What a nanobody needs to hold an acidic patch on a GyrI-like domain

The binder covers a patch of the target made of helix and loop, crowded with acidic side chains and broken up by a few glutamines, a glycine and a single arginine. The target is a GyrI-like domain-containing protein from Bacillaceae, and the binder is a nanobody, a single antibody domain that makes contact mainly through its three CDR loops. All structures here are modelled, and whether a substitution helps or hurts binding is a computed prediction that no experiment has checked.

Target sequence: MSYDILTLAAYRAIGLKWEGTFSEIVPNLKNVIQQMEDRADELEHKINSNIQLGLSYHTIENGFVHYAVYEVSEEQEIPDGMMEIKVPERTYV

Starting nanobody, the first baseline: QVQLVESGGGLVQPGGSLRLSCVASGFTVSSYSMNWFRQAPGKEREFVAGVARKRGTPYYADSVKGRFTVSRDDAKNTVYLQMNSLKPEDTGVYYCKRSRRPGVPPLWGQGTQVTVSS

Co-folded model of the target and the binder:
Amino acid sequence: MSYDILTLAAYRAIGLKWEGTFSEIVPNLKNVIQQMEDRADELEHKINSNIQLGLSYHTIENGFVHYAVYEVSEEQEIPDGMMEIKVPERTYV
Amino acid sequence: QVQLVESGGGLVQPGGSLRLSCVASGFTVSSYSMNWFRQAPGKEREFVAGVARKRGTPYYADSVKGRFTVSRDDAKNTVYLQMNSLKPEDTGVYYCKRSRRPGVPPLWGQGTQVTVSS
Repeated sequence: MSYDILTLAAYRAIGLKWEGTFSEIVPNLKNVIQQMEDRADELEHKINSNIQLGLSYHTIENGFVHYAVYEVSEEQEIPDGMMEIKVPERTYV
Repeated sequence: QVQLVESGGGLVQPGGSLRLSCVASGFTVSSYSMNWFRQAPGKEREFVAGVARKRGTPYYADSVKGRFTVSRDDAKNTVYLQMNSLKPEDTGVYYCKRSRRPGVPPLWGQGTQVTVSS
């Protein structure tokens, strides 16, 4: 039996946070994703400028937090209304 | 030469409304994200609202959501901030800002004073 070990390195991303209930998804989530796409060139040092990451976390009751972000290679000035997140290293077996 | 000129500030009672204008010269506003900031005496400038360049999607600081509306008139090359249900904590100098892009620094207007007296 063989195993595939996958380790995804920790990374830094910058973009927009949205949080809300499941009933608030339409149109709000689409709007935040589109806003981030429209503002992507305010970021420098994007690892892949054509790939917006969507990170969703179920940290609130009856809803979630969504981060519409781009991975970046280094610290930089955070554009107006945006935030930085750091995603920890993950290992999969 | 590029510039941003804000207008429409004034003195208003709590619960009142004001509409700010930001007229751009020397560039097309729809090519940039355009933001409103405010600064109260003795405090740092804080983000208020903005309109994204591509489709013009508005975005807001939590403190003003539901009370303020940002919009853009491409034909007049102007950005607006409609401020309703004004509170004393909304007092400050309001600035229009053109967001940076690669090789293009941000641009600030001169500001317009908004005073909400209780």

Residues are numbered sequentially along each chain, not by an antibody scheme. On the target, the helices offer Gln34, Gln35, Glu37, Asp38 and Arg39, and the loops offer Asp41, Glu42, Glu44, Asp80 and Gly81. In the starting model, the binder's CDR2 lies over the helical residues, CDR3 reaches the acidic loops, and CDR1 touches Glu42 and Asp80. Each variant below changes the baseline, which moves only when a variant beats it.

Q: Tyr59 sits at the end of the binder's CDR2. What does p.Tyr59Ser do, trading a large aromatic ring for a small hydroxyl side chain?

A: The variant ranks lower, so the baseline stays. Tyr59 lies against the target's Gln35 and Arg39, while Ser59 is not placed with confidence in the model. Serine is probably too small to cover the surface that the ring covers.

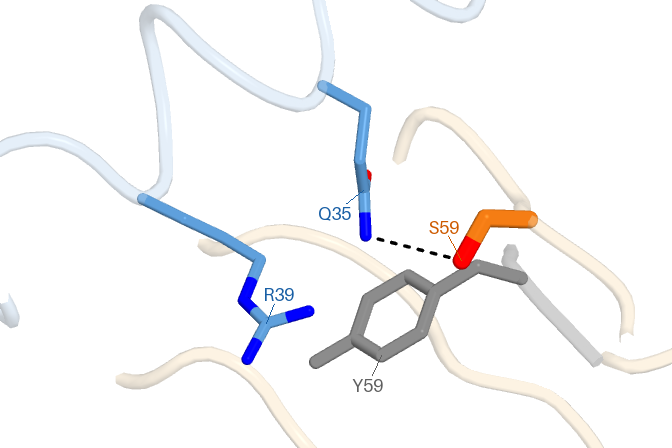
Close-up of p.Tyr59Ser near target residues Gln35 and Arg39, with the old side chain in gray, the new one in orange and the target's residues in blue. These views use one predicted model apiece and draw its polar contacts as dashes; the text goes by what most predictions agree on, which may be fewer bonds.

Q: Two substitutions come together: p.Pro58Gly in CDR2 and p.Arg100Lys in CDR3. The first removes a rigid ring, and the second keeps a positive charge on a different side chain. How does the pair fare?

A: It is computed to be favorable, and both substitutions enter the baseline. Residue 58 makes only slight contact with the target's Gln35 before and after. Arg100 hydrogen-bonds to the backbone of Glu42 and Glu77 and forms a salt bridge with Glu77; Lys100 instead pairs with Glu44. The positive charge still finds an acidic partner, but the pair was not separated, so neither substitution can claim the gain.

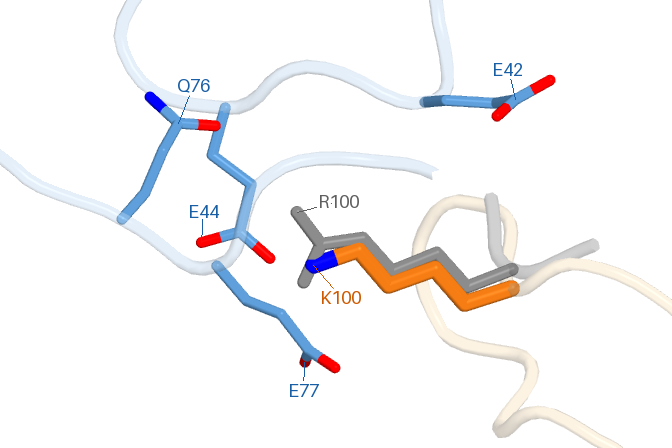
Close-up of p.Arg100Lys with target residues Glu42, Glu44 and Glu77.

Q: Asn35 is in CDR1, facing the target's loops. What follows from p.Asn35Arg, which puts a long, charged side chain in place of a short, neutral one?

A: The variant is predicted to destabilize the complex by a large margin, and the baseline is unchanged. Asn35 hydrogen-bonds to the target's Asp80 and rests against it; Arg35 has no reliable placement. Opposite charge alone might suggest a good match with Asp80, so the likelier problem is the size of arginine.

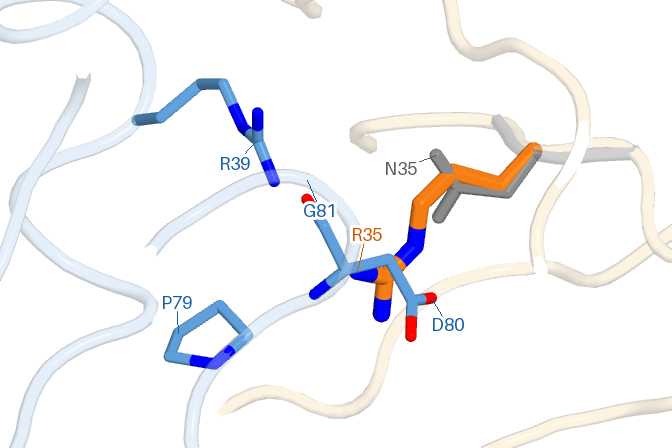
The p.Asn35Arg variant laid onto the baseline's pose, near target residues Arg39, Asp80 and Gly81.

Q: Another pair spans two loops: p.Arg55Tyr in CDR2 and p.Arg101Lys in CDR3. One swaps a charge for an aromatic ring, and the other keeps its charge. Where does this variant land?

A: It is inferior by the score and is set aside. Arg55 touches the target's Gln34 and forms salt bridges with Glu37 and Asp38. Tyr55 still covers Gln34 and Asp38, and its backbone hydrogen-bonds to Asp38, but the salt bridges are gone. Lys101 keeps the salt bridge that Arg101 has with Asp41. The lost charge at 55 is a plausible cause, though the pairing leaves it unproven.

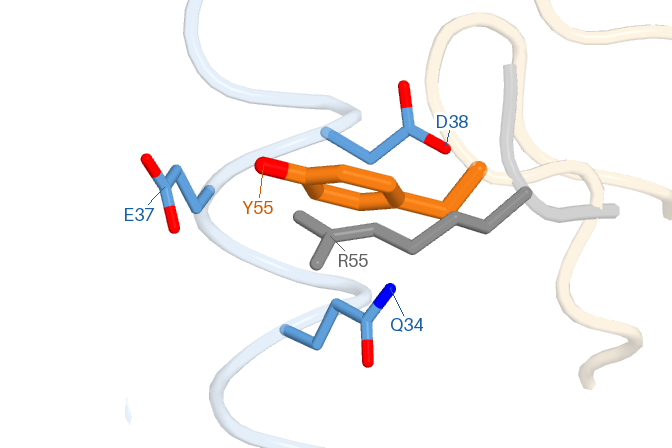
Close-up of p.Arg55Tyr with target residues Gln34, Glu37 and Asp38.

Q: Back at position 59, what does p.Tyr59Ala do, leaving only a methyl group?

A: This variant also ranks lower than the baseline, which stays. Ala59 just grazes the target's Gln35 and no longer reaches Arg39. Elsewhere, Asn35 and Phe47 lose their packing on Asp80, and Lys100 shifts its salt bridge from Glu44 to Glu77, while Pro102 gains contact with Glu42 and Glu44. As with serine, the missing bulk is the simplest explanation.

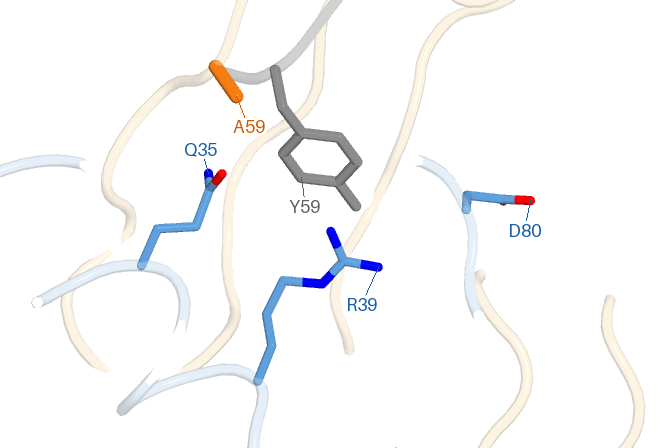
Close-up of p.Tyr59Ala with target residues Gln35, Arg39 and Asp80.

Q: Ser99 is in CDR3, near the acidic loops. What happens with p.Ser99Ile, which replaces a small polar side chain with a larger greasy one?

A: The variant is predicted to stabilize the complex, and Ile99 joins the baseline. Ser99 makes only marginal contact with the target's Glu42 and Asp80, whereas Ile99 settles against Glu42. Some packing is lost around it, from Asn35 and Lys97 on Asp80 and from Phe47 on Gly81, while the backbone of Arg55 gains a hydrogen bond to Asp38. The added bulk may help by covering more of the surface at Glu42.

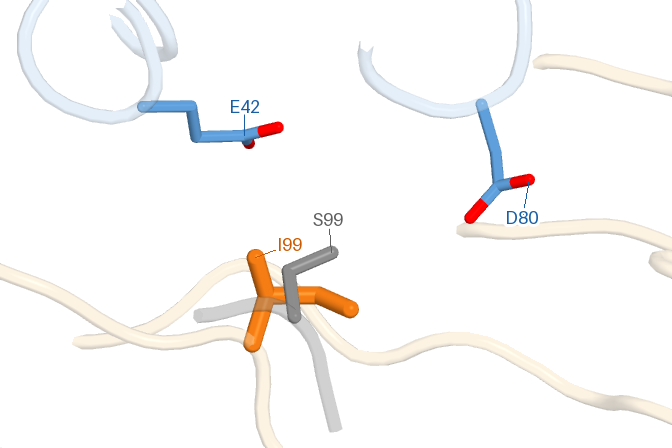
Close-up of p.Ser99Ile with target residues Glu42 and Asp80.

Q: Thr57 is in CDR2, above the target's helix. Does p.Thr57Ser matter, when it keeps the hydroxyl and drops one methyl group?

A: It does: the variant is superior by the score, and Ser57 is carried forward. Both residues hydrogen-bond to the target's Gln35, so the listed contacts do not explain the gain.

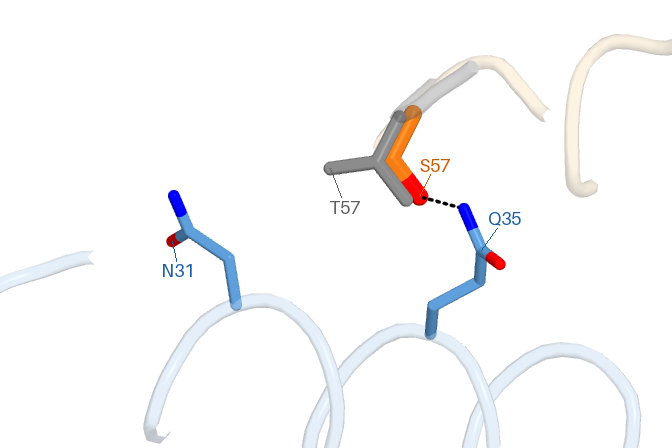
Close-up of p.Thr57Ser with target residues Asn31 and Gln35.

Q: Lys54 is also in CDR2. What is the effect of p.Lys54Trp, which exchanges a flexible positive chain for a broad aromatic one?

A: The variant is computed to be roughly neutral, so the baseline keeps Lys54. Both side chains rest on the target's Asp38, and in the variant the neighboring Arg53 also packs on Asp41. Contact with Asp38 survives the swap, which may be why the loss of charge costs little here.

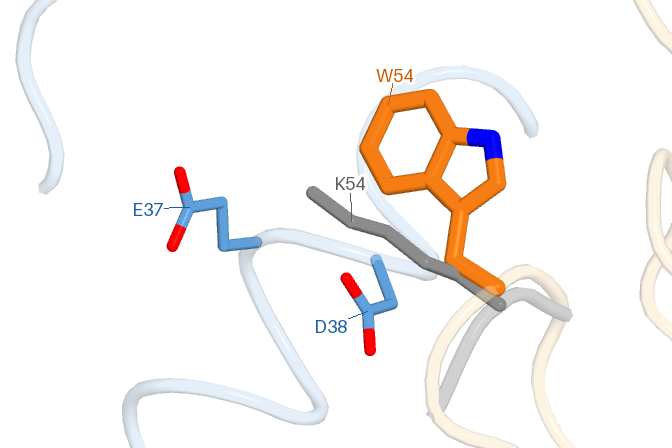
Close-up of p.Lys54Trp with target residues Glu37 and Asp38.

Q: Two CDR2 positions now change at once, with p.Ser57Asp adding a negative charge and p.Tyr59Met replacing the ring with a flexible, greasy chain. What is the result?

A: The pair ranks far lower, and the baseline holds. Ser57 gives up its hydrogen bond to the target's Gln35, Tyr59 gives up its packing on Gln35 and Arg39, and neither new residue is confidently placed. A negative charge beside an acidic surface is a reasonable suspect, but the two effects cannot be told apart.

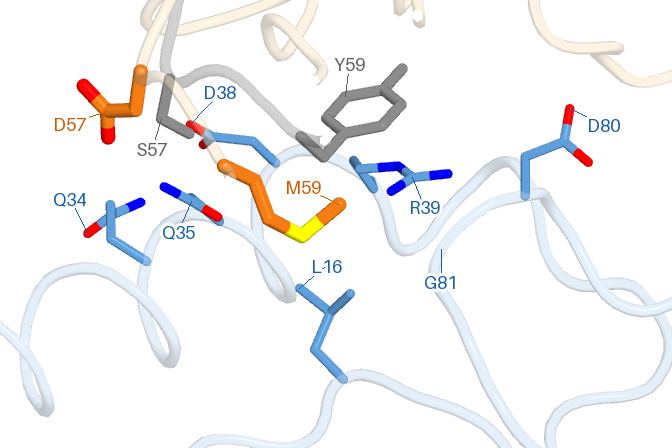
Close-up of p.Ser57Asp and p.Tyr59Met with target residues Gln35, Asp38 and Arg39.

Q: What do p.Arg55Thr and p.Gly58Ser do together in CDR2, the first trading a long charged chain for a short polar one and the second adding a small hydroxyl side chain?

A: Together they are computed to be unfavorable, and neither is kept. Arg55 covers the target's Gln34 and Asp38 and has salt bridges with Glu37 and Asp38. Thr55 keeps only packing and a hydrogen bond at Asp38. The backbone of residue 58 hydrogen-bonds to Gln35 in both designs. The contacts therefore point toward position 55, without settling the matter.

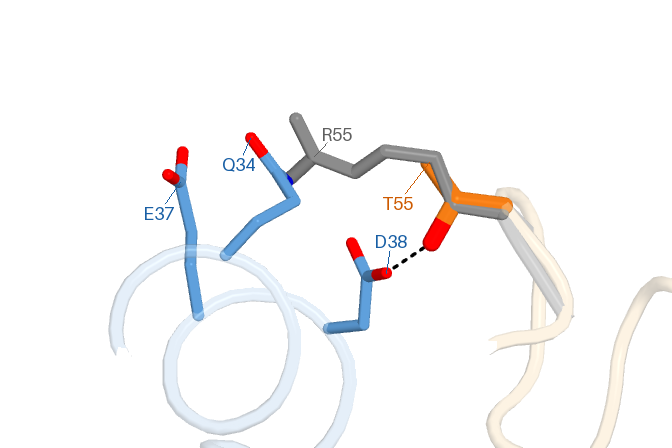
Close-up of p.Arg55Thr with target residues Gln34, Glu37 and Asp38.

Q: Next come p.Asn35Pro in CDR1 and p.Pro102Val in CDR3, one bringing in a proline and the other removing one. How does this variant compare?

A: It is much inferior by the score, and the baseline remains. Asn35 loses its hydrogen bond to the target's Asp80, Pro102 loses its packing on Asp41, and neither replacement holds a lasting contact. Arg53 and Lys100 also lose hydrogen bonds to the backbone of Asp38 and Glu42. Proline cannot replace asparagine's polar side chain, but the share of each substitution is unknown.

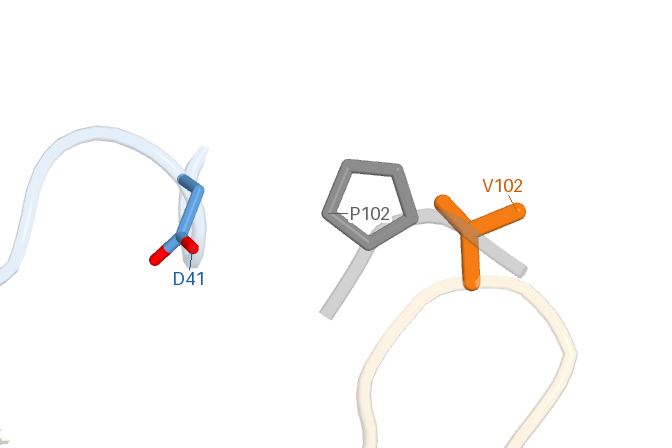
Close-up of p.Pro102Val with target residue Asp41.

Q: What if p.Ala52Glu and p.Arg53Thr are made side by side in CDR2, adding a negative charge and removing a positive one?

A: The variant is predicted to destabilize the complex strongly, so neither substitution is adopted. Ala52 packs on the target's Arg39, while Arg53 hydrogen-bonds to the backbone of Asp38 and forms a salt bridge with Asp41. Neither new side chain has a dependable position. The shift toward negative charge probably suits this acidic surface badly.

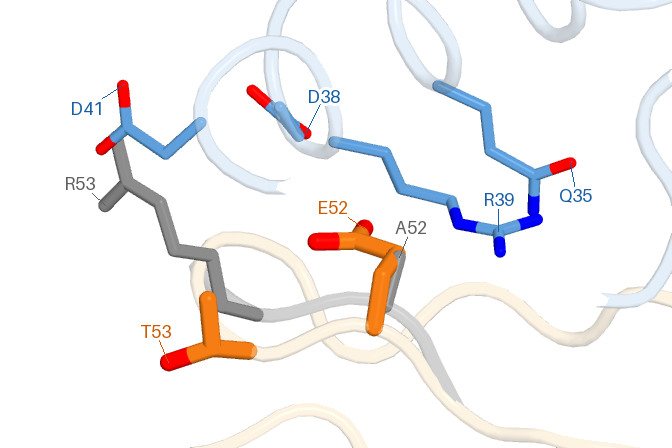
Close-up of p.Ala52Glu and p.Arg53Thr with target residues Asp38, Arg39 and Asp41.

Q: At position 55 alone, what does p.Arg55Asn do, with a shorter side chain that is polar but uncharged?

A: It ranks far lower, and Arg55 stays. The arginine's salt bridges with the target's Glu37 and Asp38 have no counterpart, since Asn55 is not confidently placed. With nothing else changed, this drop belongs to position 55, and the lost positive charge is its likely source.

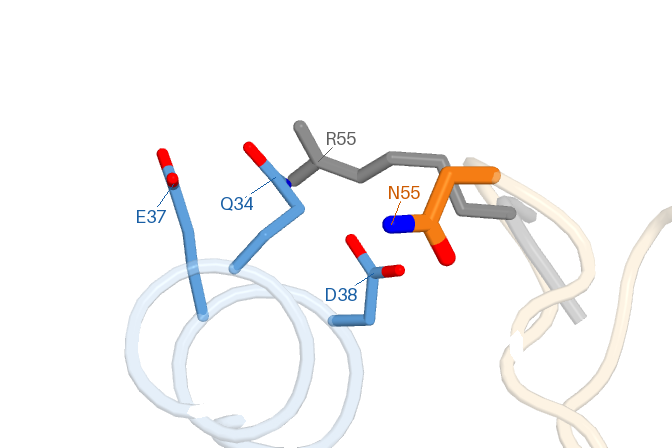
Close-up of p.Arg55Asn with target residues Gln34, Glu37 and Asp38.

Q: Ser33 is in CDR1, close to the acidic loop. How does p.Ser33His perform, with a ring that is larger but still polar?

A: The variant is computed to be unfavorable, and the baseline keeps serine. Ser33 hydrogen-bonds to the target's Glu42; His33 bonds to Asp41 instead and packs on Arg39 and Glu42. Around it, Ala52 leaves Arg39, Arg53 drops its hydrogen bond to the backbone of Asp38, and Arg55 loses its salt bridge with Glu37. New contacts by Phe47, Ser57 and Lys100 do not make up for this, perhaps because the larger ring disturbs its neighbors.

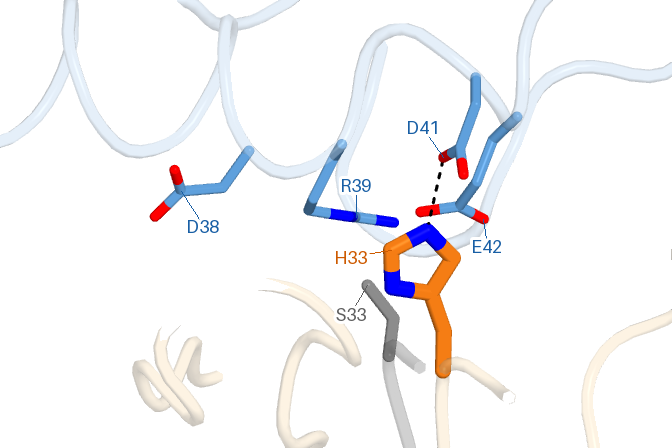
Close-up of p.Ser33His with target residues Asp38, Arg39, Asp41 and Glu42.

Q: And p.Ser33Ala, which removes just the hydroxyl?

A: This variant is predicted to be strongly destabilizing, so Ser33 remains. Ala33 still touches the target's Glu42 but cannot hydrogen-bond to it through its side chain. Ala52, Arg53 and Arg55 lose the same contacts as in the histidine variant. The missing hydroxyl is the natural explanation.

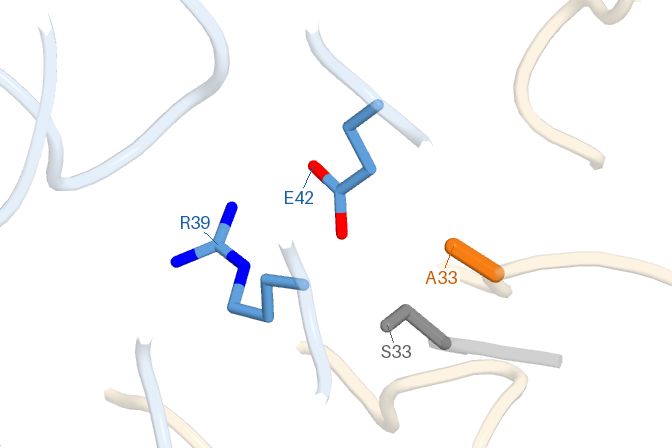
Close-up of p.Ser33Ala with target residues Arg39 and Glu42.

Q: Position 59 returns with p.Tyr59Asp, a small, negatively charged replacement. What is its effect?

A: It ranks far below the baseline, which is retained. The packing of Tyr59 on the target's Gln35 and Arg39 is lost, and Asp59 has no confident placement. Arg39 might seem a natural partner for aspartate, yet its charge does not appear to make up for the missing ring.

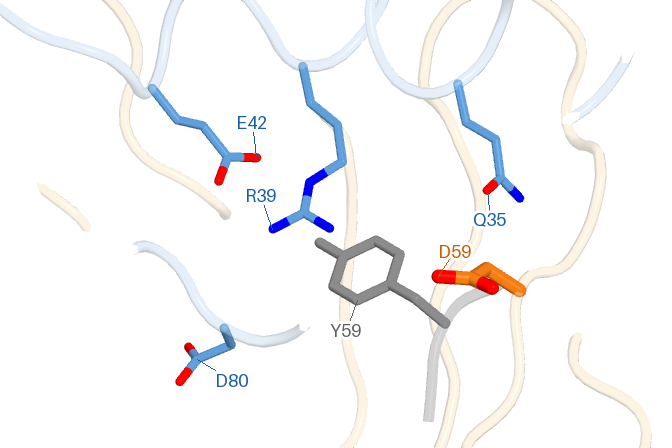
Close-up of p.Tyr59Asp with target residues Gln35, Arg39 and Asp80.

Q: Arg101 is in CDR3. What does p.Arg101Tyr do, replacing positive charge with an aromatic ring?

A: The variant is inferior by a wide margin, and Arg101 stays. Arg101 forms a salt bridge with the target's Asp41; Tyr101 only packs on Asp41 and Glu42. Ser33 also loses its bond to Glu42, and Arg53 its bond to the backbone of Asp38, despite a new salt bridge between Lys97 and Asp80. Contact without charge seems a poor substitute here.

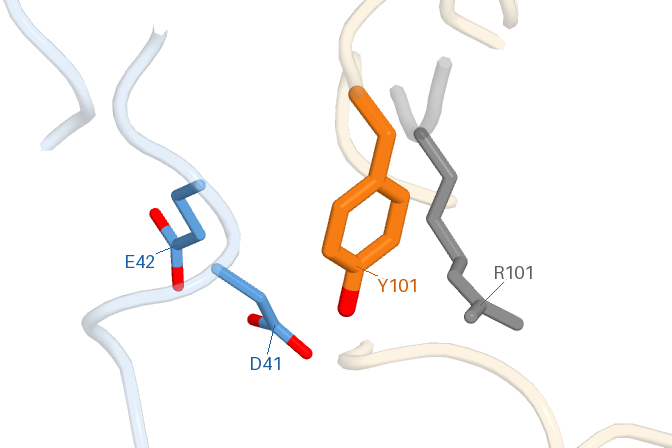
The p.Arg101Tyr variant with the old binder laid onto its new pose, near target residues Asp41 and Glu42.

The last baseline is therefore the overall best. It carries p.Thr57Ser, p.Pro58Gly, p.Ser99Ile and p.Arg100Lys, and it ranks far higher than the start, with an interface modelled at moderate confidence.

Final nanobody: QVQLVESGGGLVQPGGSLRLSCVASGFTVSSYSMNWFRQAPGKEREFVAGVARKRGSGYYADSVKGRFTVSRDDAKNTVYLQMNSLKPEDTGVYYCKRIKRPGVPPLWGQGTQVTVSS

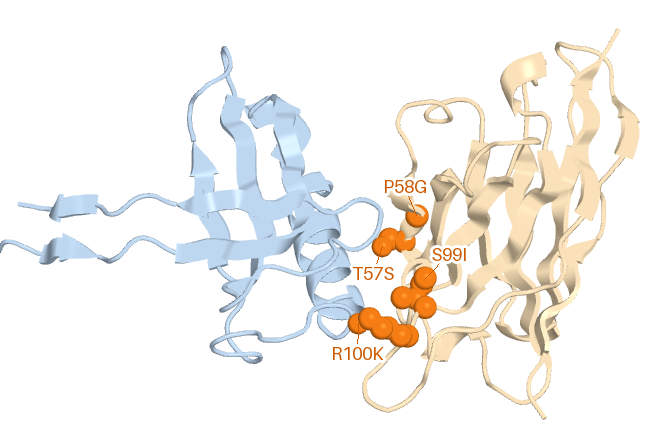
The whole final complex, with the target in pale blue, the binder in pale orange and the side chains that differ from the start as orange spheres.

What does this target want from a binder? The predictions favor positive charge facing its acidic residues. Arg55 suits Glu37 and Asp38, and its loss is costly even when nothing else changes. Arg101 suits Asp41; lysine keeps that salt bridge, but was tried only alongside a harmful-looking change at 55. Arg53 probably matters too, though it was altered only together with Ala52. At position 100, lysine does well, but it arrived with Gly58.

The predictions also favor a few precise neutral residues. Position 33 needs a small side chain with a hydroxyl to reach Glu42, and position 35 keeps asparagine opposite Asp80. Position 59 needs the tyrosine ring over Gln35 and Arg39, as every replacement tried there ranks lower, although methionine was tested only with Asp57. Isoleucine is favored at 99 and serine at 57, the latter for reasons the contacts do not show. Position 54 looks tolerant.

What the predictions advise against is removing positive charge at 55 or 101, shrinking Tyr59, or forcing a large side chain into position 35. New negative charge in CDR2 also looks unwise: all three variants that add it fall far behind, though only p.Tyr59Asp tests it alone.